# Interface mutations in a minibinder against a type I restriction enzyme R protein domain

Target, a bacterial type I restriction enzyme R protein N-terminal domain-containing protein: MPTEADARIVIDQLLREAGRDITNKAQVSTEEPAADGRADYLLKNSRAQPLAVIEAKRFAVDPYSAKEQAKAYAVSLGVPFVLLSNGQEHYF

Starting binder, 73 residues: QSKNLLPGVKMHLKVLYSDISEQDIKEIVESMNVSPEQVEIEFDDSISEKTRERQEKLIFMYLEELDELRKLQ

A model of the two together, with the target as the first chain:
Amino acid sequence: MPTEADARIVIDQLLREAGRDITNKAQVSTEEPAADGRADYLLKNSRAQPLAVIEAKRFAVDPYSAKEQAKAYAVSLGVPFVLLSNGQEHYF
Amino acid sequence: QSKNLLPGVKMHLKVLYSDISEQDIKEIVESMNVSPEQVEIEFDDSISEKTRERQEKLIFMYLEELDELRKLQ
């Protein structure tokens, strides 16, 4: 199932459409892309502080499992929000 | 084009903490750039019902404000 690369493309588009520069680490950073599609985007606020984790879980059938993984990462970074995008309706 | 650019996208937003500034709530809403009907909110179990109501109202207030501004363009 070729969903991980597609999920990252959709997330990049979402961020660009929101006016973010995904190459600017003061706005967005990626903590070493995970090989299994756990490439987490870290959004930062206007003060360059951690704001949200975005999980590329386009193929996740079990939302509970996706939430637990994203929560663990977000807690480790102290961020207040987790975003999951269901790009399935947009792409598929 | 006053509407969001990804009308089929659904965003699941999980709120993890009770003590989040209004500015950060505004900024996460701006980053999602979707219409209010495209957002589902989940609160961590640790967050009180009173706080959930306050944060949900703020999130949707900003979502509606941005959606209205897009329509004026």

The site centred on the target strand F81–S85. Binder strand 1 ran alongside it, with backbone hydrogen bonds from binder residues 10, 12, 14 and 16 to target N86, L84, V82 and P80. On one flank, binder helix 1 met target R20, N45, S46 and L51; on the other, binder E42 and D44 formed salt bridges with target K67 and K71.

All structures and effects described here were predicted by modelling, and none was checked by experiment. Each candidate carried mutations in the binder and was compared with its parent, the best design up to that point.

## The paired strand and its neighbours

The combination L13F, L16V and E27R ranked far worse and yielded no reliable model of the complex. In the parent, L13 lay against target F81 and L83, L16 against target P80 and V82, and E27 hydrogen-bonded to target S46. Without a dependable structure, the loss could not be assigned to any of these positions.

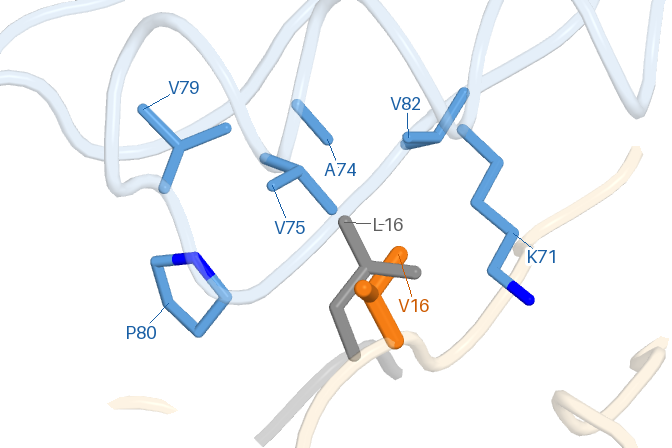
L16V near target P80 and V82, with the old side chain in gray, the new one in orange and target residues in blue. In every panel, a dashed line is a polar contact in that particular model; the text follows the consensus of the predictions, so the two can differ.

H12T was predicted to be tolerated, and the parent was kept. Threonine, a β-branched residue well suited to strands, preserved both the backbone hydrogen bond and the packing with target L84.

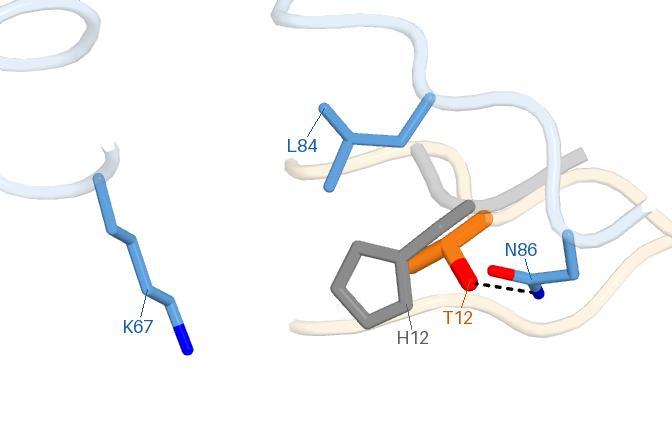
H12T beside target K67, L84 and N86.

Y17N left the ranking essentially unchanged and was not adopted. Tyrosine had covered target G78, V79 and P80, whereas asparagine reached only P80, suggesting that the ring's wider contact added little.

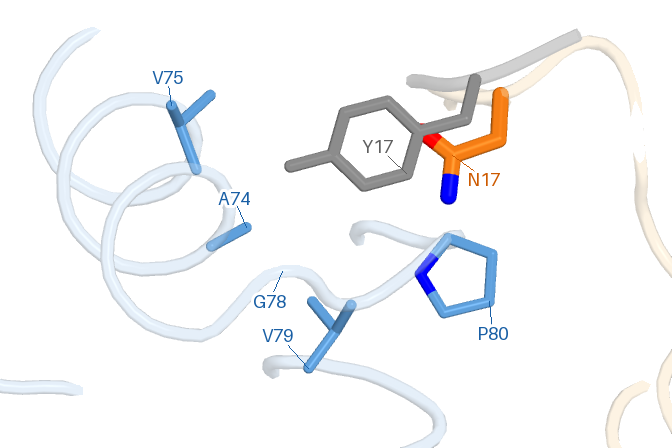
Y17N beside target G78, V79 and P80.

## Helix 1 and the strand surface

A candidate with G8S, E27L, M32E and E42F came out far behind in the prediction, with its placement on the target unresolved. It removed the side chains that had hydrogen-bonded to target S46 (E27) and paired with target K67 (E42). It also put a charge where M32 had touched hydrophobic target L83. Any of these could have been costly.

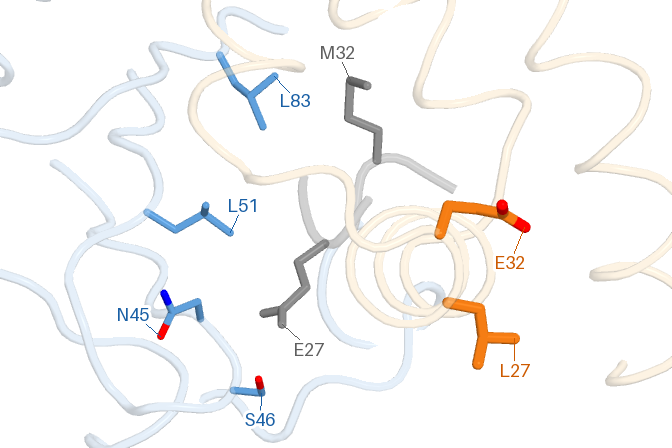
E27L and M32E laid onto the parent's pose, with target N45, S46, L51 and L83.

G8T, L13V, V15Y and D24V together were predicted to bind far worse, and no trustworthy complex emerged. L13 and V15 had both rested on target F81, so the mutations reshaped a hydrophobic contact. Valine at 24 also could not replace the aspartate's hydrogen bond to target N45. The individual effects remained unknown.

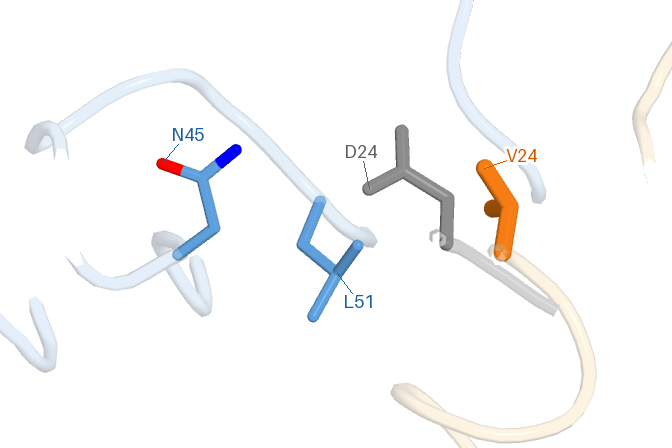
D24V near target N45 and L51.

The set S2P, H12T and K14I was predicted to improve binding and became the parent. K14 had placed a positive charge near target K71. Isoleucine removed that repulsion and nestled against target K67, K71, V82 and L84, keeping the backbone bond to V82; lysine's long aliphatic stem can serve as a hydrophobic surface. The salt bridge from binder D44 to target K71 was lost in this model. Since H12T alone had been neutral and position 2 made no persistent contact, K14I was the likeliest cause of the gain, although it was not tested alone.

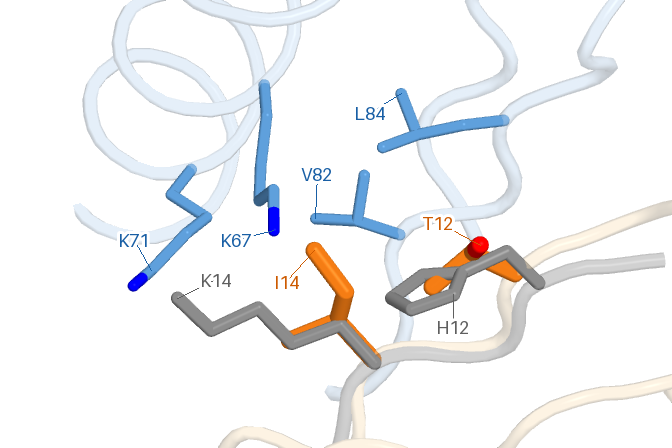
K14I and H12T with target K67, K71, V82 and L84.

## Loops and outlying positions

N4P, Y17H, E30M and V34K together ranked level with the parent, which was retained. Histidine at 17 kept contact with target G78 and P80. Position 4 stayed clear of the target, while positions 30 and 34 only grazed target A18 and L14, respectively, before and after mutation.

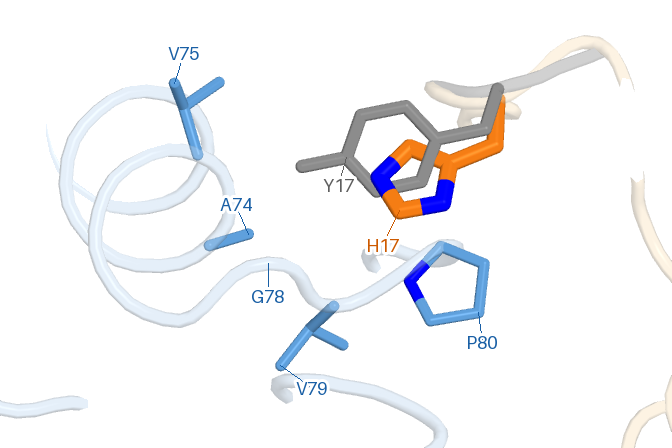
Y17H beside target G78, V79 and P80.

E53R made no appreciable difference to the prediction and was set aside. Neither side chain at this helix 2 position engaged the target, which probably explains why the charge could be reversed.

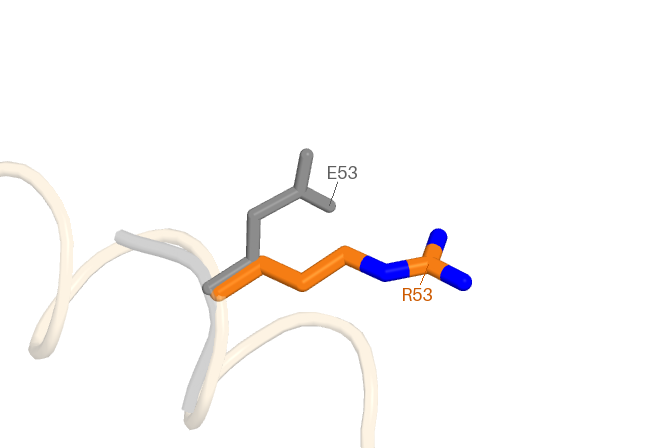
E53R, with no target residue close enough to be drawn.

For K10T, predicted binding was about the same, so lysine stayed. Threonine kept the backbone pairing with target N86, and the loss of a further hydrogen bond to that residue had no evident cost.

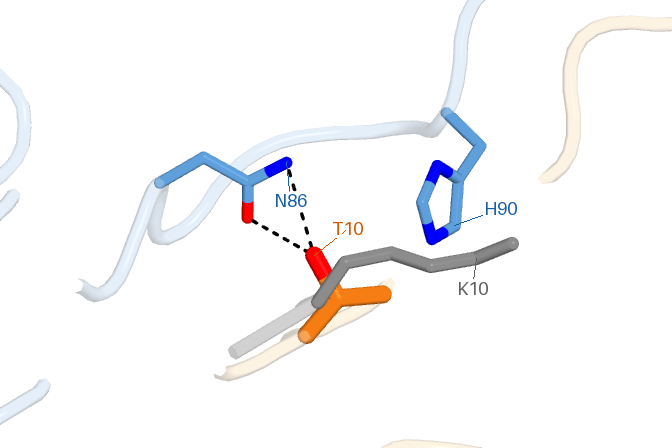
K10T near target N86 and H90.

The mutation P7T was neutral in the prediction and was not carried forward. Proline had made no lasting contact, and threonine only brushed target H90.

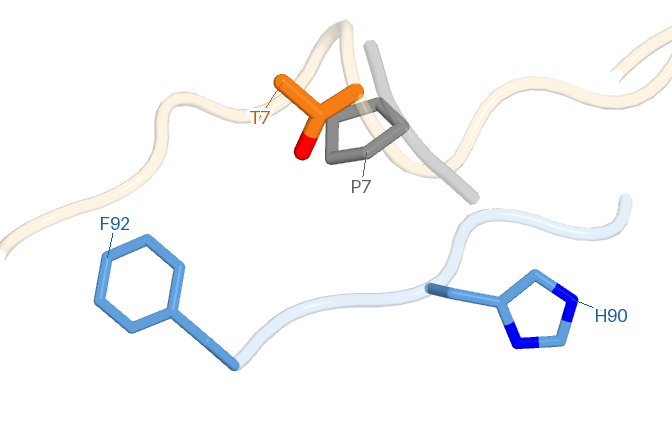
P7T near target H90 and F92.

## The P80 end of the strand and the helical flank

L16M came out ahead in the prediction and was taken into the parent. Leucine had touched target A74, P80 and V82. Methionine kept these contacts and the backbone bond to P80 while extending to target K71 and F81, and binder Y17 gained a hydrogen bond to the target G78 backbone. The longer, unbranched side chain probably fitted the space between the target's helix and strand more fully.

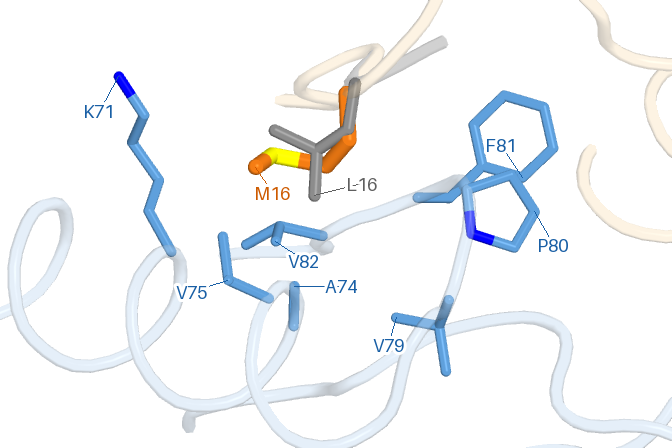
L16M among target K71, A74, P80, F81 and V82.

P2F, Y17F and E27K in combination were predicted to impair binding. Position 2 lost a marginal contact with target E17, and F17 kept its packing but lacked the hydroxyl that could bond to target G78. K27 gave up the hydrogen bonds to target S46 and brought a positive charge near target R20. Position 17 had accepted other substitutions, making E27K the most plausible cause.

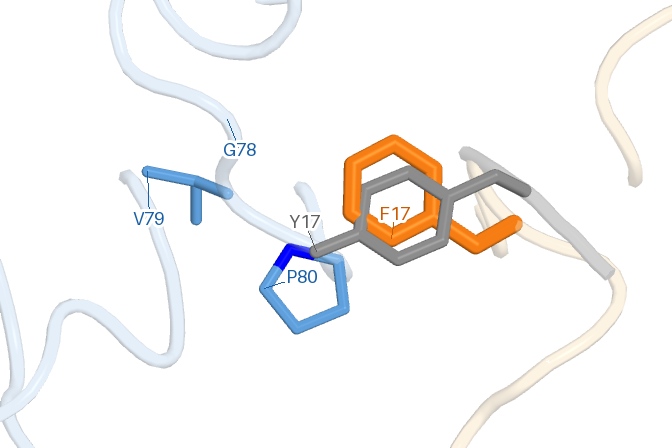
Y17F beside target G78, V79 and P80.

The candidate bearing L6V, L13V, D24Q and N33W ranked about the same, leaving the parent in place. V6 largely withdrew from target V10, L14 and Y91, and V13 kept target L83 but lost F81. Q24 exchanged the hydrogen bond to target N45 for contact with F81, and W33 added contact with target L14. Gains may have offset losses; in this setting, at least, L13V was compatible with a well-defined complex.

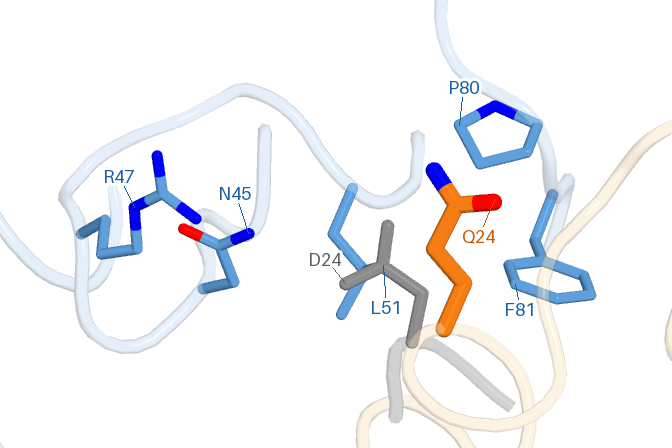
D24Q near target N45, L51 and F81.

With K10Q, M11N, I25V and I28Y, the design ranked worse. Q10 retained the backbone pairing with target N86, while N11 placed a polar group close to target L83. V25 settled against target F81, but Y28 traded target L83 for A52, and binder M16 lost F81. The bulky tyrosine may have disturbed this hydrophobic patch, though its effect was not isolated.

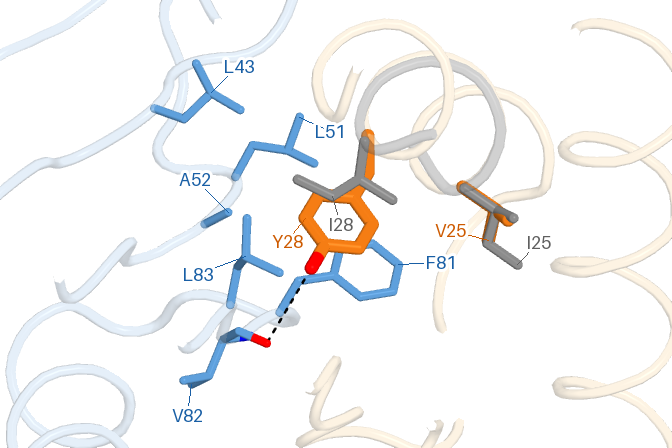
I28Y and I25V with target L51, A52, F81 and L83.

## The N86 end of the strand and nearby polar contacts

K10Q, T12Y and S31A were together predicted to be damaging. Y12 gained packing against target F59 and L84, but Q10 lost its hydrogen bonds to target N86, and A31 could not reproduce the serine's bond to target R20. The added aromatic contact apparently did not compensate.

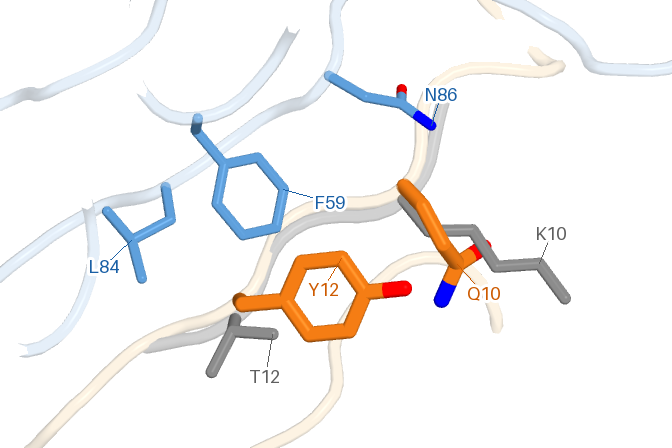
T12Y and K10Q with target F59, L84 and N86.

A candidate combining K10E, E27L, E30D and E42L fell far behind in the prediction. E10 stayed paired with the target N86 backbone, and D30 remained peripheral. L27 touched target N45 and L51 but lost the hydrogen bonds to S46, while L42 replaced the salt bridge to target K67 with simple packing. Nonpolar contact seemed a poor substitute for these polar interactions, although the two losses could not be separated.

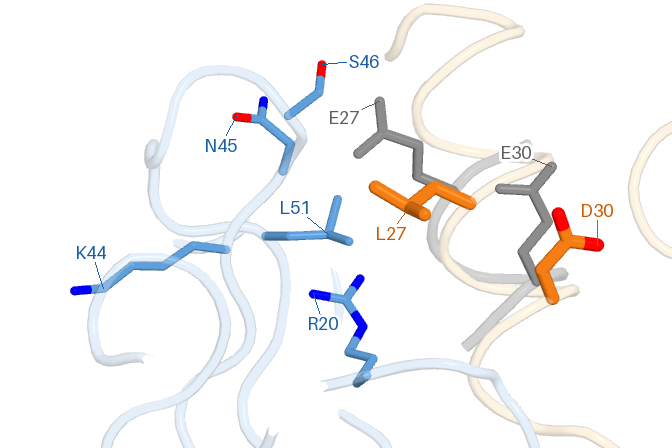
E27L and E30D near target R20, N45, S46 and L51.

K3N, M11V, T12H and I20V were predicted to be tolerated as a group but were not adopted. N3 lost a faint contact with target E17, and V11 touched the target only lightly, as M11 had. H12 regained packing with target L84, and V20 preserved the contacts with target P80 and F81.

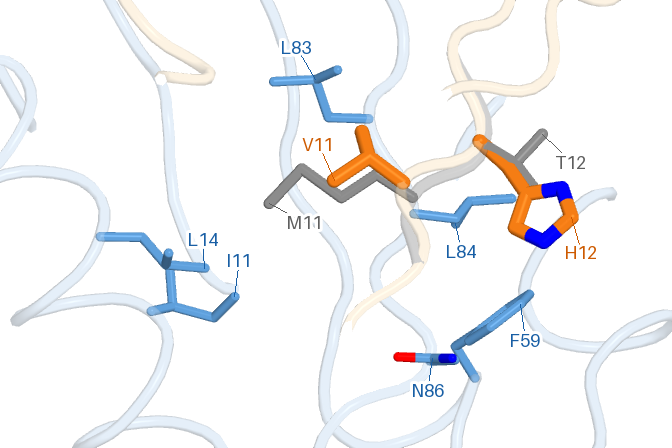
T12H and M11V near target L83, L84 and N86.

## The N-terminus and flanking loops

The combination Q1N, K3N, Y17N and N33A was predicted to bind better and became the parent. N1 and N3 made no persistent contacts, and N17 kept only target P80. A33 lay against target A18 as well as E17, while binder L6 and M11 gained contact with target Q13 and S85, respectively. Y17N had been neutral on an earlier parent, and K3N had been part of a neutral set. A closer fit of the small alanine against the target helix was therefore plausible but unproven.

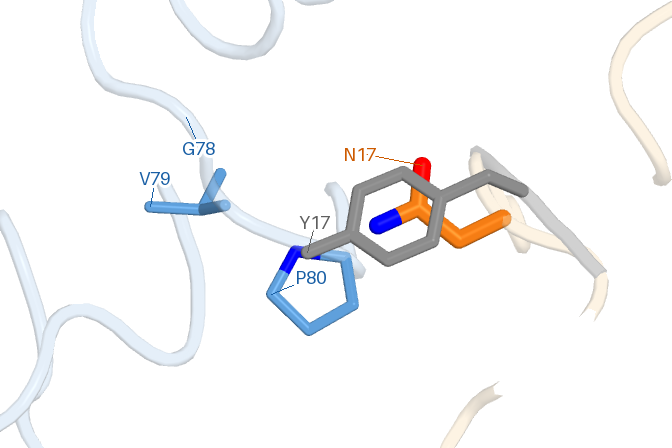
Y17N with target G78, V79 and P80.

## The resulting design

The best design carried Q1N, S2P, K3N, H12T, K14I, L16M, Y17N and N33A. It ranked far better than the start, and its interface was predicted with confidence, with the salt bridge from binder D44 to target K71 present again.

Final sequence: NPNNLLPGVKMTLIVMNSDISEQDIKEIVESMAVSPEQVEIEFDDSISEKTRERQEKLIFMYLEELDELRKLQ

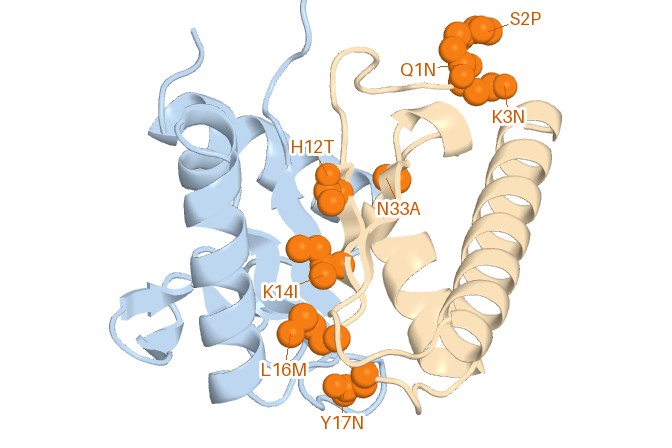
The final complex, with the target in pale blue, the binder in pale orange and the side chains that differ from the start as orange spheres.

## What the predictions favor against this target

The predictions favor a binder strand paired through its backbone with target P80, V82, L84 and N86. Beside target K71 and V82, they favor hydrophobic side chains: isoleucine rather than lysine at binder position 14, and methionine at 16, the only gain traced to a single mutation. In the best model, binder M11, L13, V15, I20, I28 and M32 covered the hydrophobic surface around target L51, F81 and L83, and a small alanine at 33 sat against target E17 and A18.

On the flanks, the predictions favor keeping polar partners: binder E27 for target S46, S31 for target R20 and E42 for target K67. Every candidate that replaced one of these ranked worse or far worse, although always with other mutations present. Positive charge near target K71 or R20 appears best avoided, as do, more tentatively, tyrosine at binder position 28 and a charge at 32. Binder positions 7, 17 and 53 accepted substitution with little predicted effect.